Mutating a minibinder against a polymer-forming cytoskeletal protein

A lone phenylalanine is the only aromatic residue in this binding site, set among aliphatic and polar side chains on a stretch of strands and connecting loops. The target is a polymer-forming cytoskeletal protein from an Actinomycetes bacterium, and the sequence may be one domain of it. Nothing here has been tested at the bench: the structures and all effects on binding are a model's predictions.

Target: MLLKKTPEIKGSKTITVIAEGVTVEGKINSPGITRIDGIVKGEIISDIELVIGKEGKVNATVQTKNVIVAGSFNGEMNATGEVEISSTGKFIGILTQKDALLTIVKGGLFKGESIISQSGTTPGTSSSMQTPKEKK

Starting binder: GRWRIDREFFERNNIDISEPLGQPIFADGDKLDLEIDFRRDGKLYRFELKIDGDEEEVSVEQLN

Computed backbone of the complex, before any changes:
């Protein structure tokens, strides 16, 4: 991939693509966007976004901001932004988020646990809005 | 269709997420099953949501 030119004074986006038919075992560390259409095992750090395409198969620990899972993921993922499991996506494992921004499109598989750790300052305000419903 | 498990979902169901929460989630096809244990005002609660197509069951129970 050739960089076009210069002036990424504010930072440029790197785009990494692991194409269908490619297998990587190891660590991918991208300051930008990563798209996986092949097989990745190990660790992925992708600072802006990770897209696991429909043919992608990822068994890894992942750190990223936004993620779209349209293929298969198995492992642990830390996502500080939005997470979407598309209708073809399969997520098995543990998802840790800073903000609660998980979308599952019907048809997609999610099996595991979501951990939300957005414990910023809680203002302590509160207003009780609704009582919880009790049920046996 | 899609399910959004986001800040508005938690607010609408009075689920306090000021402390880290682990929530088992199972989603497959038209089915969603999730269970959340959370604290509010020093008390522990369990929220359960089960969706199967157009049918939905929701419950909250105080555990302590």
């Amino acid at each position: 991939m050739l960089l076009k030119k210069t002036p990424e004074i504010k930072g440029s986006k790197t785009i990494t693509v692991i194409a269908e038919g490619v297998t990587v075992e190891g660590k991918i560390n991208s300051p930008g966007i990563t798209r996986i259409d092949g097989i990745v095992k190990g660790e992925i750090i992708s600072d802006i976004e990770l897209v696991i395409g429909k043919e992608g198969k990822v068994n890894a620990t992942v750190q990223t901001k936004n993620v779209i899972v349209a293929g298969s993921f198995n492992g642990e993922m830390n996502a500080t932004g939005e997470v979407e499991i598309s209708s073809t996506g399969k997520f098995i494992g543990i998802l840790t988020q800073k903000d609660a921004l998980l979308t599952i499109v019907k048809g997609g598989l999610f099996k595991g646990e979501s951990i939300i750790s957005q414990s910023g300052t809680t203002p302590g305000t509160s207003s009780s809005m609704q009582t919880p419903k009790e049920k046996k | 269709g899609r399910w959004r498990i986001d800040r508005e979902f938690f607010e609408r169901n009075n689920i306090d997420i000021s402390e880290p929460l682990g929530q088992p989630i199972f989603a497959d096809g038209d089915k969603l099953d999730l269970e959340i244990d959370f604290r509010r005002d020093g008390k522990l609660y369990r929220f359960e949501l089960k969706i199967d197509g157009d049918e939905e069951e929701v419950s909250v129970e105080q555990l302590n």

The binder has 64 residues, so any higher number belongs to the target. At the start, its first strand makes backbone hydrogen bonds with target L102 and I104, and its second with F110, G112, S114 and I116. A helix and a loop lie between the two. Each round mutates the incumbent, the best design so far, and is compared with it.

Round 1 combines R4A in the first strand with R40N in the third, and the predicted effect is strongly negative. R4 hydrogen-bonds to target T103, which an alanine side chain cannot do, while R40 has no stable contact. The variant cannot be placed reliably on the target. The lost bond is a possible cause, but the two mutations are not separated.

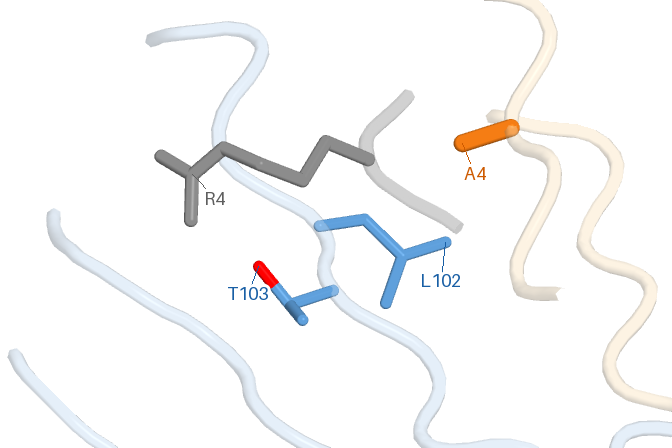
R4A overlaid on the incumbent's pose near target L102 and T103, with the old side chain gray, the new one orange and target residues blue. Only one of the repeated predictions is pictured each time, with dashes for its possible hydrogen bonds; the text counts only contacts that most of the models share.

Round 2, W3Q, is heavily disfavored by the calculation. W3, in the first strand, bonds to the backbone of target I104 and rests against I104 and K106. With glutamine, no dependable binding mode emerges. The broad indole probably covers the isoleucine and the lysine's hydrocarbon stem in a way a slim polar chain cannot.

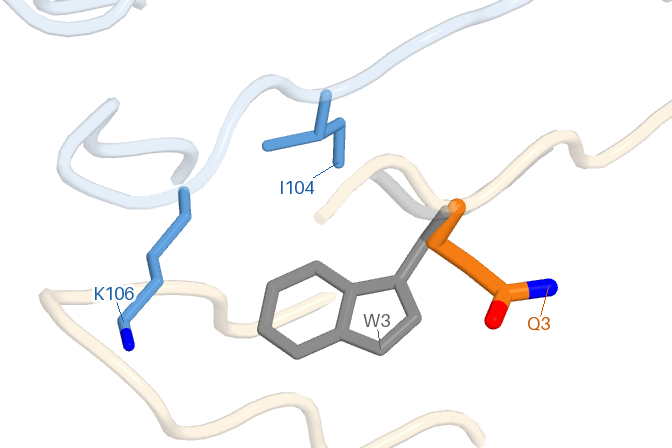
W3Q beside target I104 and K106.

In round 3, A27M and E61R together have a large negative predicted effect. A27, in the second strand, touches target I104 and pairs with the backbone of F110, whereas E61 in the fifth strand has no lasting contact. The complex becomes uncertain. Methionine may be too long for the space a methyl group fills, though the charge reversal could also contribute.

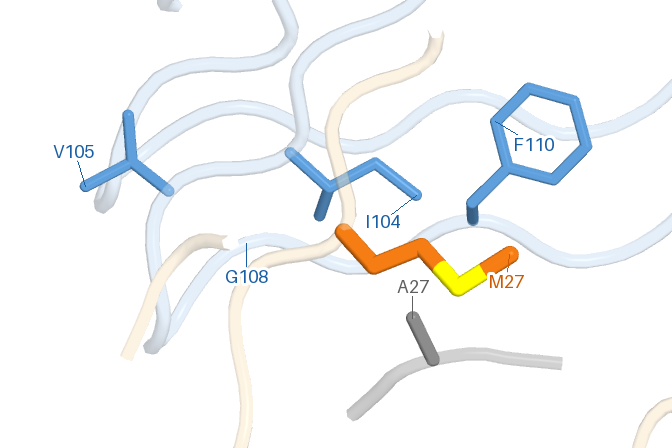
A27M overlaid on the incumbent's pose, with target I104, V105, G108 and F110.

Round 4 makes V60K, and the predicted effect is neutral. Neither valine nor lysine at this fifth-strand position engages the target, which may be why the added charge matters so little. The incumbent stays.

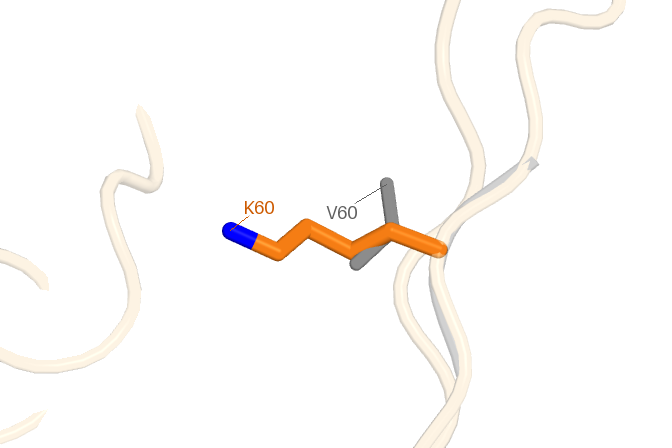
V60K, with the old binder overlaid on the new pose and no target residue near enough to draw.

Round 5 pairs L21F with Q62V, a combination the calculation strongly disfavors. L21, in the second strand, makes a backbone hydrogen bond with target I116, and Q62 in the fifth holds no steady contact. The variant has no trustworthy placement. A rigid ring might disturb the pairing, but this round alone cannot assign the cause.

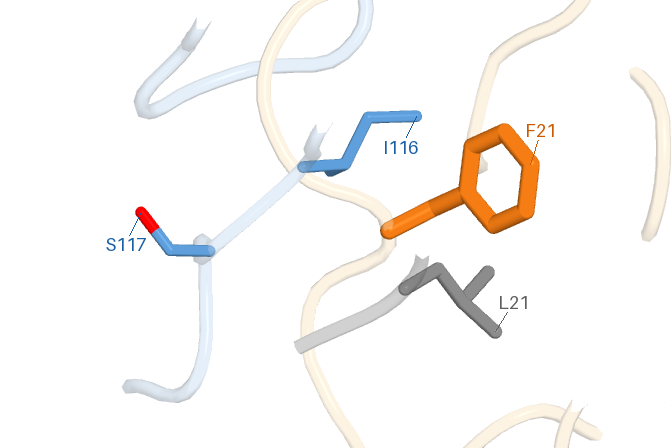
L21F overlaid on the incumbent's pose near target I116 and S117.

With R2T in round 6, the prediction is essentially unchanged. The first-strand arginine lies against target T103; threonine, which suits strands well, meets V105 instead, and binder L21 now leans on I116. The contacts appear to be an even trade, and R2 is retained.

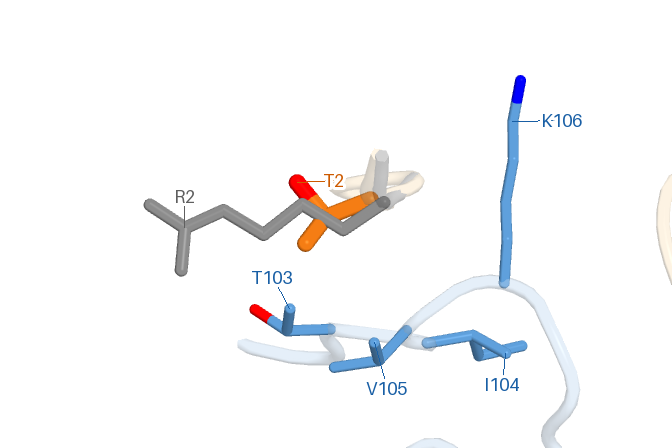
R2T near target T103 to K106, with the old binder overlaid on the new pose.

Round 7 introduces R12E in the helix and N14S in the following loop, with a sharply negative predicted effect. Neither original residue holds on to the target, yet the variant's position is no longer well defined. The contacts do not explain this.

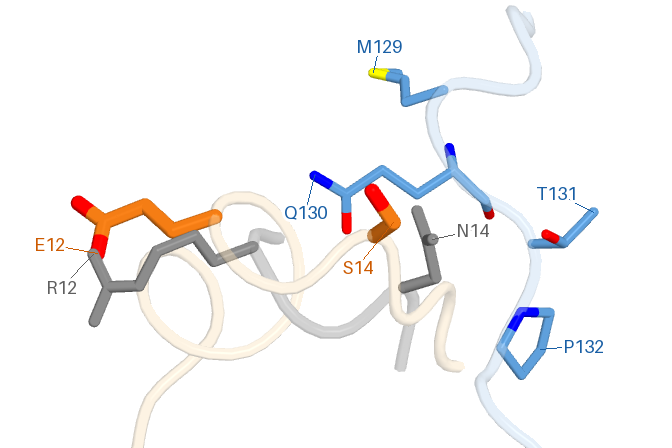
R12E and N14S overlaid on the incumbent's pose, with target M129 to P132.

The calculation strongly disfavors F10I in round 8. F10 reaches from the helix to target A100 and I116, and with isoleucine there is no convincing complex. Hydrophobicity alone seems insufficient: a shorter, beta-branched side chain probably cannot span both residues, and it is less at home in a helix.

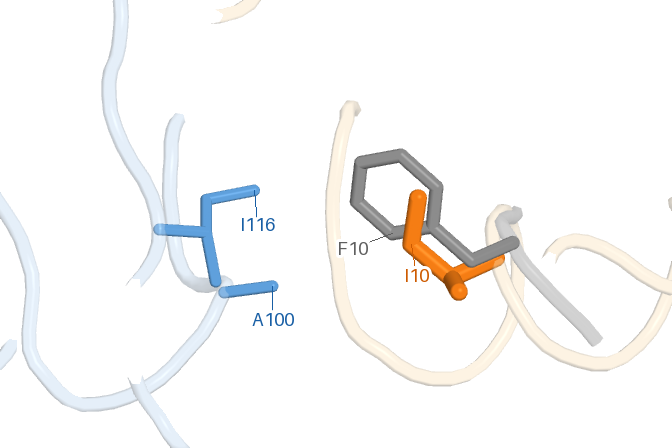
F10I overlaid on the incumbent's pose near target A100 and I116.

Round 9 changes the first strand with W3Y and D6N, and the predicted effect is very negative. W3 covers target I104 and K106, and D6 lies against L101; the variant settles into no reliable arrangement. Tyrosine, like glutamine, offers less nonpolar surface than tryptophan, but the loss of the charge on D6 may matter too.

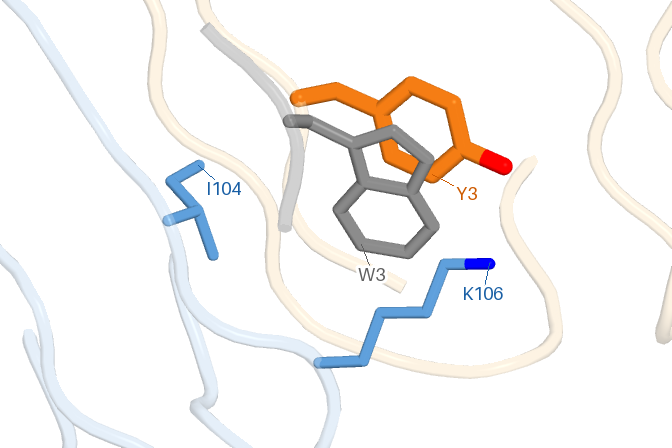
W3Y overlaid on the incumbent's pose beside target I104 and K106.

Q23M, in round 10, is disfavored by a wide margin in the calculation. Q23 in the second strand touches target S114 and hydrogen-bonds to it through both backbone and side chain. The methionine variant cannot be confidently positioned. Its side chain is similar in length but lacks the amide, so the polar link probably matters.

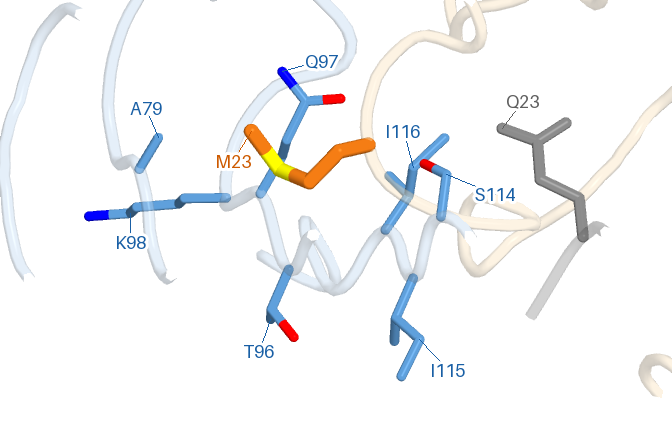
Q23M overlaid on the incumbent's pose, with target residues including Q97, S114, I115 and I116.

For P20Q in round 11, the predicted effect is large and negative. P20, in the loop just before the second strand, only grazes target I116 and S117, yet replacing it leaves the binding mode unresolved. So light a contact explains little; proline's rigidity may set up the strand for pairing.

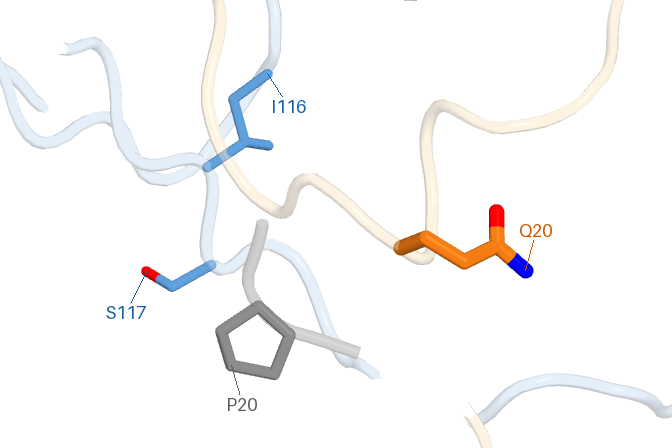
P20Q overlaid on the incumbent's pose near target I116 and S117.

Round 12 tries L21W, which the calculation plainly disfavors. The backbone bond from L21 to target I116 disappears, and tryptophan merely brushes S114, I115 and I116. The bulky ring seems to loosen this end of the strand without adding useful packing.

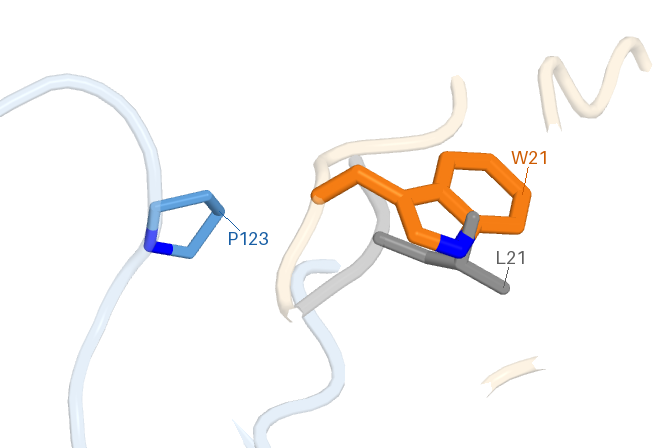
L21W with target P123, the old binder overlaid on the new pose.

Round 13 tests L21F alone, and the predicted effect is strongly negative. Where leucine pairs with target I116, phenylalanine leaves no credible placement, so this mutation could account for round 5 without Q62V. Both aromatics apparently fit less well than leucine, although size cannot be the whole reason, since the larger tryptophan does less harm.

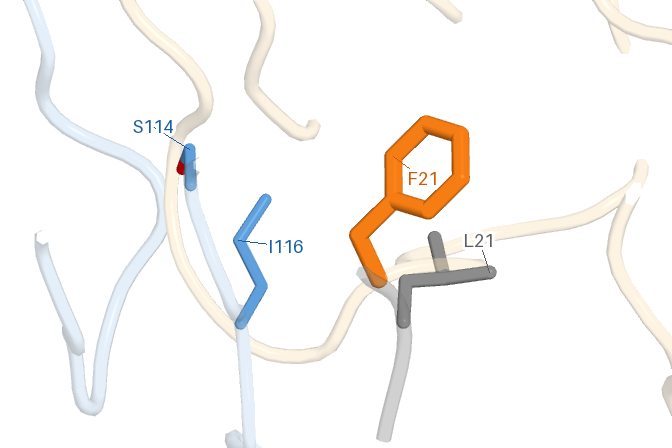
L21F overlaid on the incumbent's pose near target S114 and I116.

In round 14, V58A makes no appreciable difference to the prediction. This fifth-strand position stays clear of the target with either side chain. Elsewhere, binder I17 gains a backbone hydrogen bond to target Q118, but the starting design remains the incumbent.

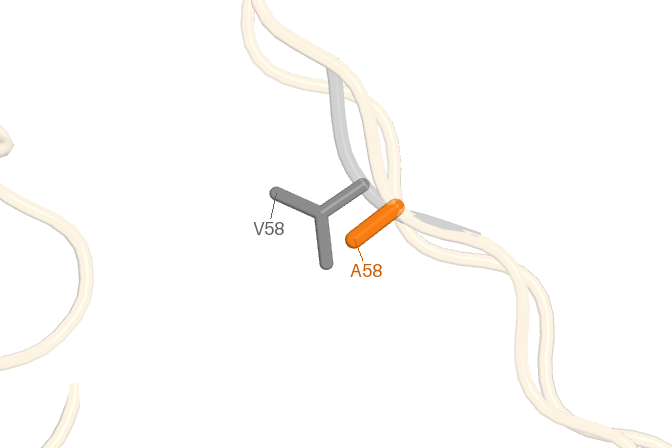
V58A, with no target residue close enough to show.

Round 15 makes P24I, and the predicted effect is clearly positive. Both residues only skim target G112 and E113; the binder shifts position, and its D28 loses contact with target L109. New packing therefore does not explain the gain. Isoleucine favors strand geometry and restores the backbone NH that proline lacks, so it may steady the second strand. This variant becomes the incumbent.

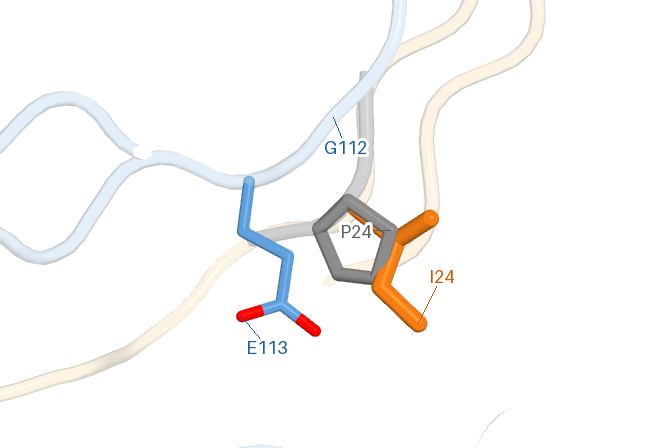
P24I beside target G112 and E113, with the old binder overlaid on the new pose.

A27L, added to that incumbent in round 16, is strongly disfavored by the calculation. Leucine keeps alanine's contact with target I104 and its backbone bond to F110, while binder L21 and D28 pick up contacts with I116 and L109. However, binder G29 loses its backbone bond to target G107. The extra bulk probably pries the adjacent loop away, consistent with the methionine variant in round 3.

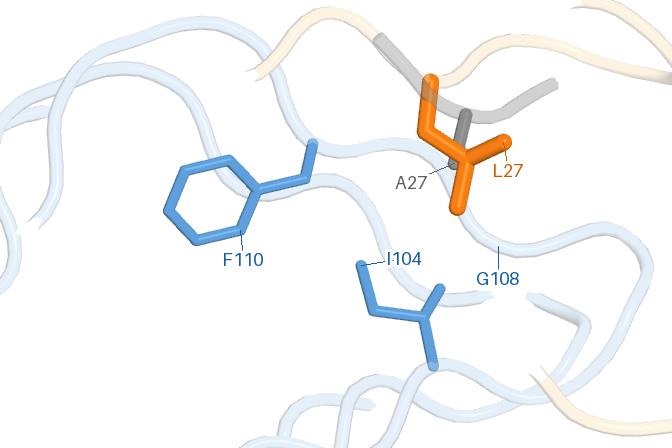
A27L among target I104, G108 and F110.

Round 17 combines R7E and I25Q, for a predicted effect that is heavily negative. R7 in the helix bonds to the backbone of target A100, while I25 in the second strand sits against F110 and pairs with G112. The variant has no well-defined complex. Glutamate could be repelled by nearby target D99, and glutamine is a poor partner for a nonpolar patch; either or both may be responsible.

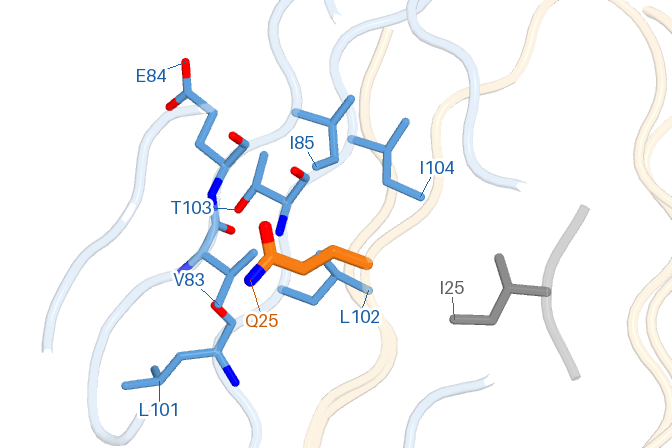
I25Q overlaid on the incumbent's pose, with target V83 to I85 and L101 to I104.

Round 18 brings two loop mutations, G1D and I17Y, and the calculation clearly favors the pair. D1 keeps glycine's backbone bond to target K106. I17 touches only Q118, whereas Y17 also lies against A100 and I116 and hydrogen-bonds to D99. A ring with a polar tip suits this mixed surface and is the likelier contributor, but neither mutation is tested alone. Both are carried forward.

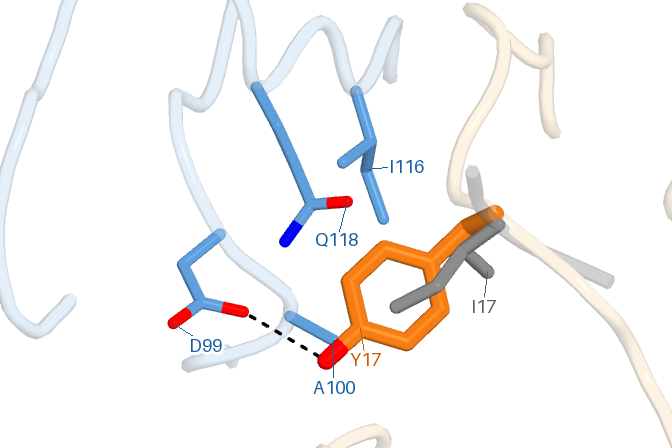
I17Y with target D99, A100, I116 and Q118.

The best design overall carries G1D, I17Y and P24I. The calculation favors it strongly over the start, and its interface is modelled with confidence.

Final binder: DRWRIDREFFERNNIDYSEPLGQIIFADGDKLDLEIDFRRDGKLYRFELKIDGDEEEVSVEQLN

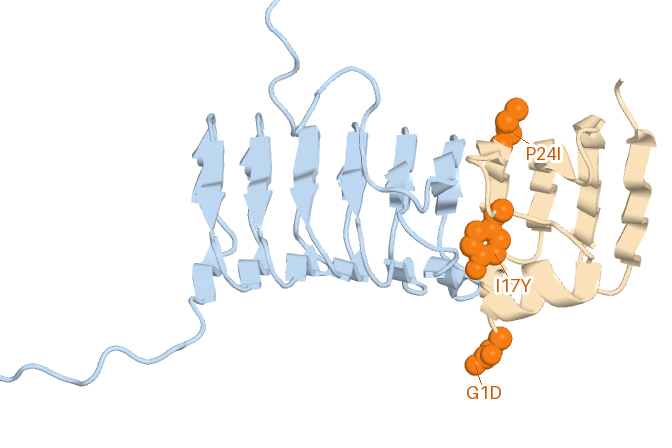
The whole final complex, with the target pale blue, the binder pale orange and side chains that differ from the start as orange spheres.

Against this target, the predictions favor two well-formed binder strands, one pairing with L102 and I104 and the other with F110, G112, S114 and I116, plus loop backbone bonds to K106 and G107. Binder position 3 suits tryptophan over I104 and K106, and position 10 suits phenylalanine over A100 and I116. Position 23 prefers an amide for S114, and position 27 a small side chain beside I104. Leucine at 21, proline at 20 and strand-friendly isoleucine at 24 are also preferred. With less certainty, because they are changed only in pairs, the predictions support I25 against F110, Y17 reaching D99, and R7, which forms a salt bridge with D99 in the final model.

The changes to avoid are smaller side chains at 3 and 10, aromatics at 21, a nonpolar residue at 23 and added bulk at 27. Positions 2, 58 and 60 tolerate the substitutions tried, but the result at 12 and 14 shows that residues without target contacts can still matter to predicted binding.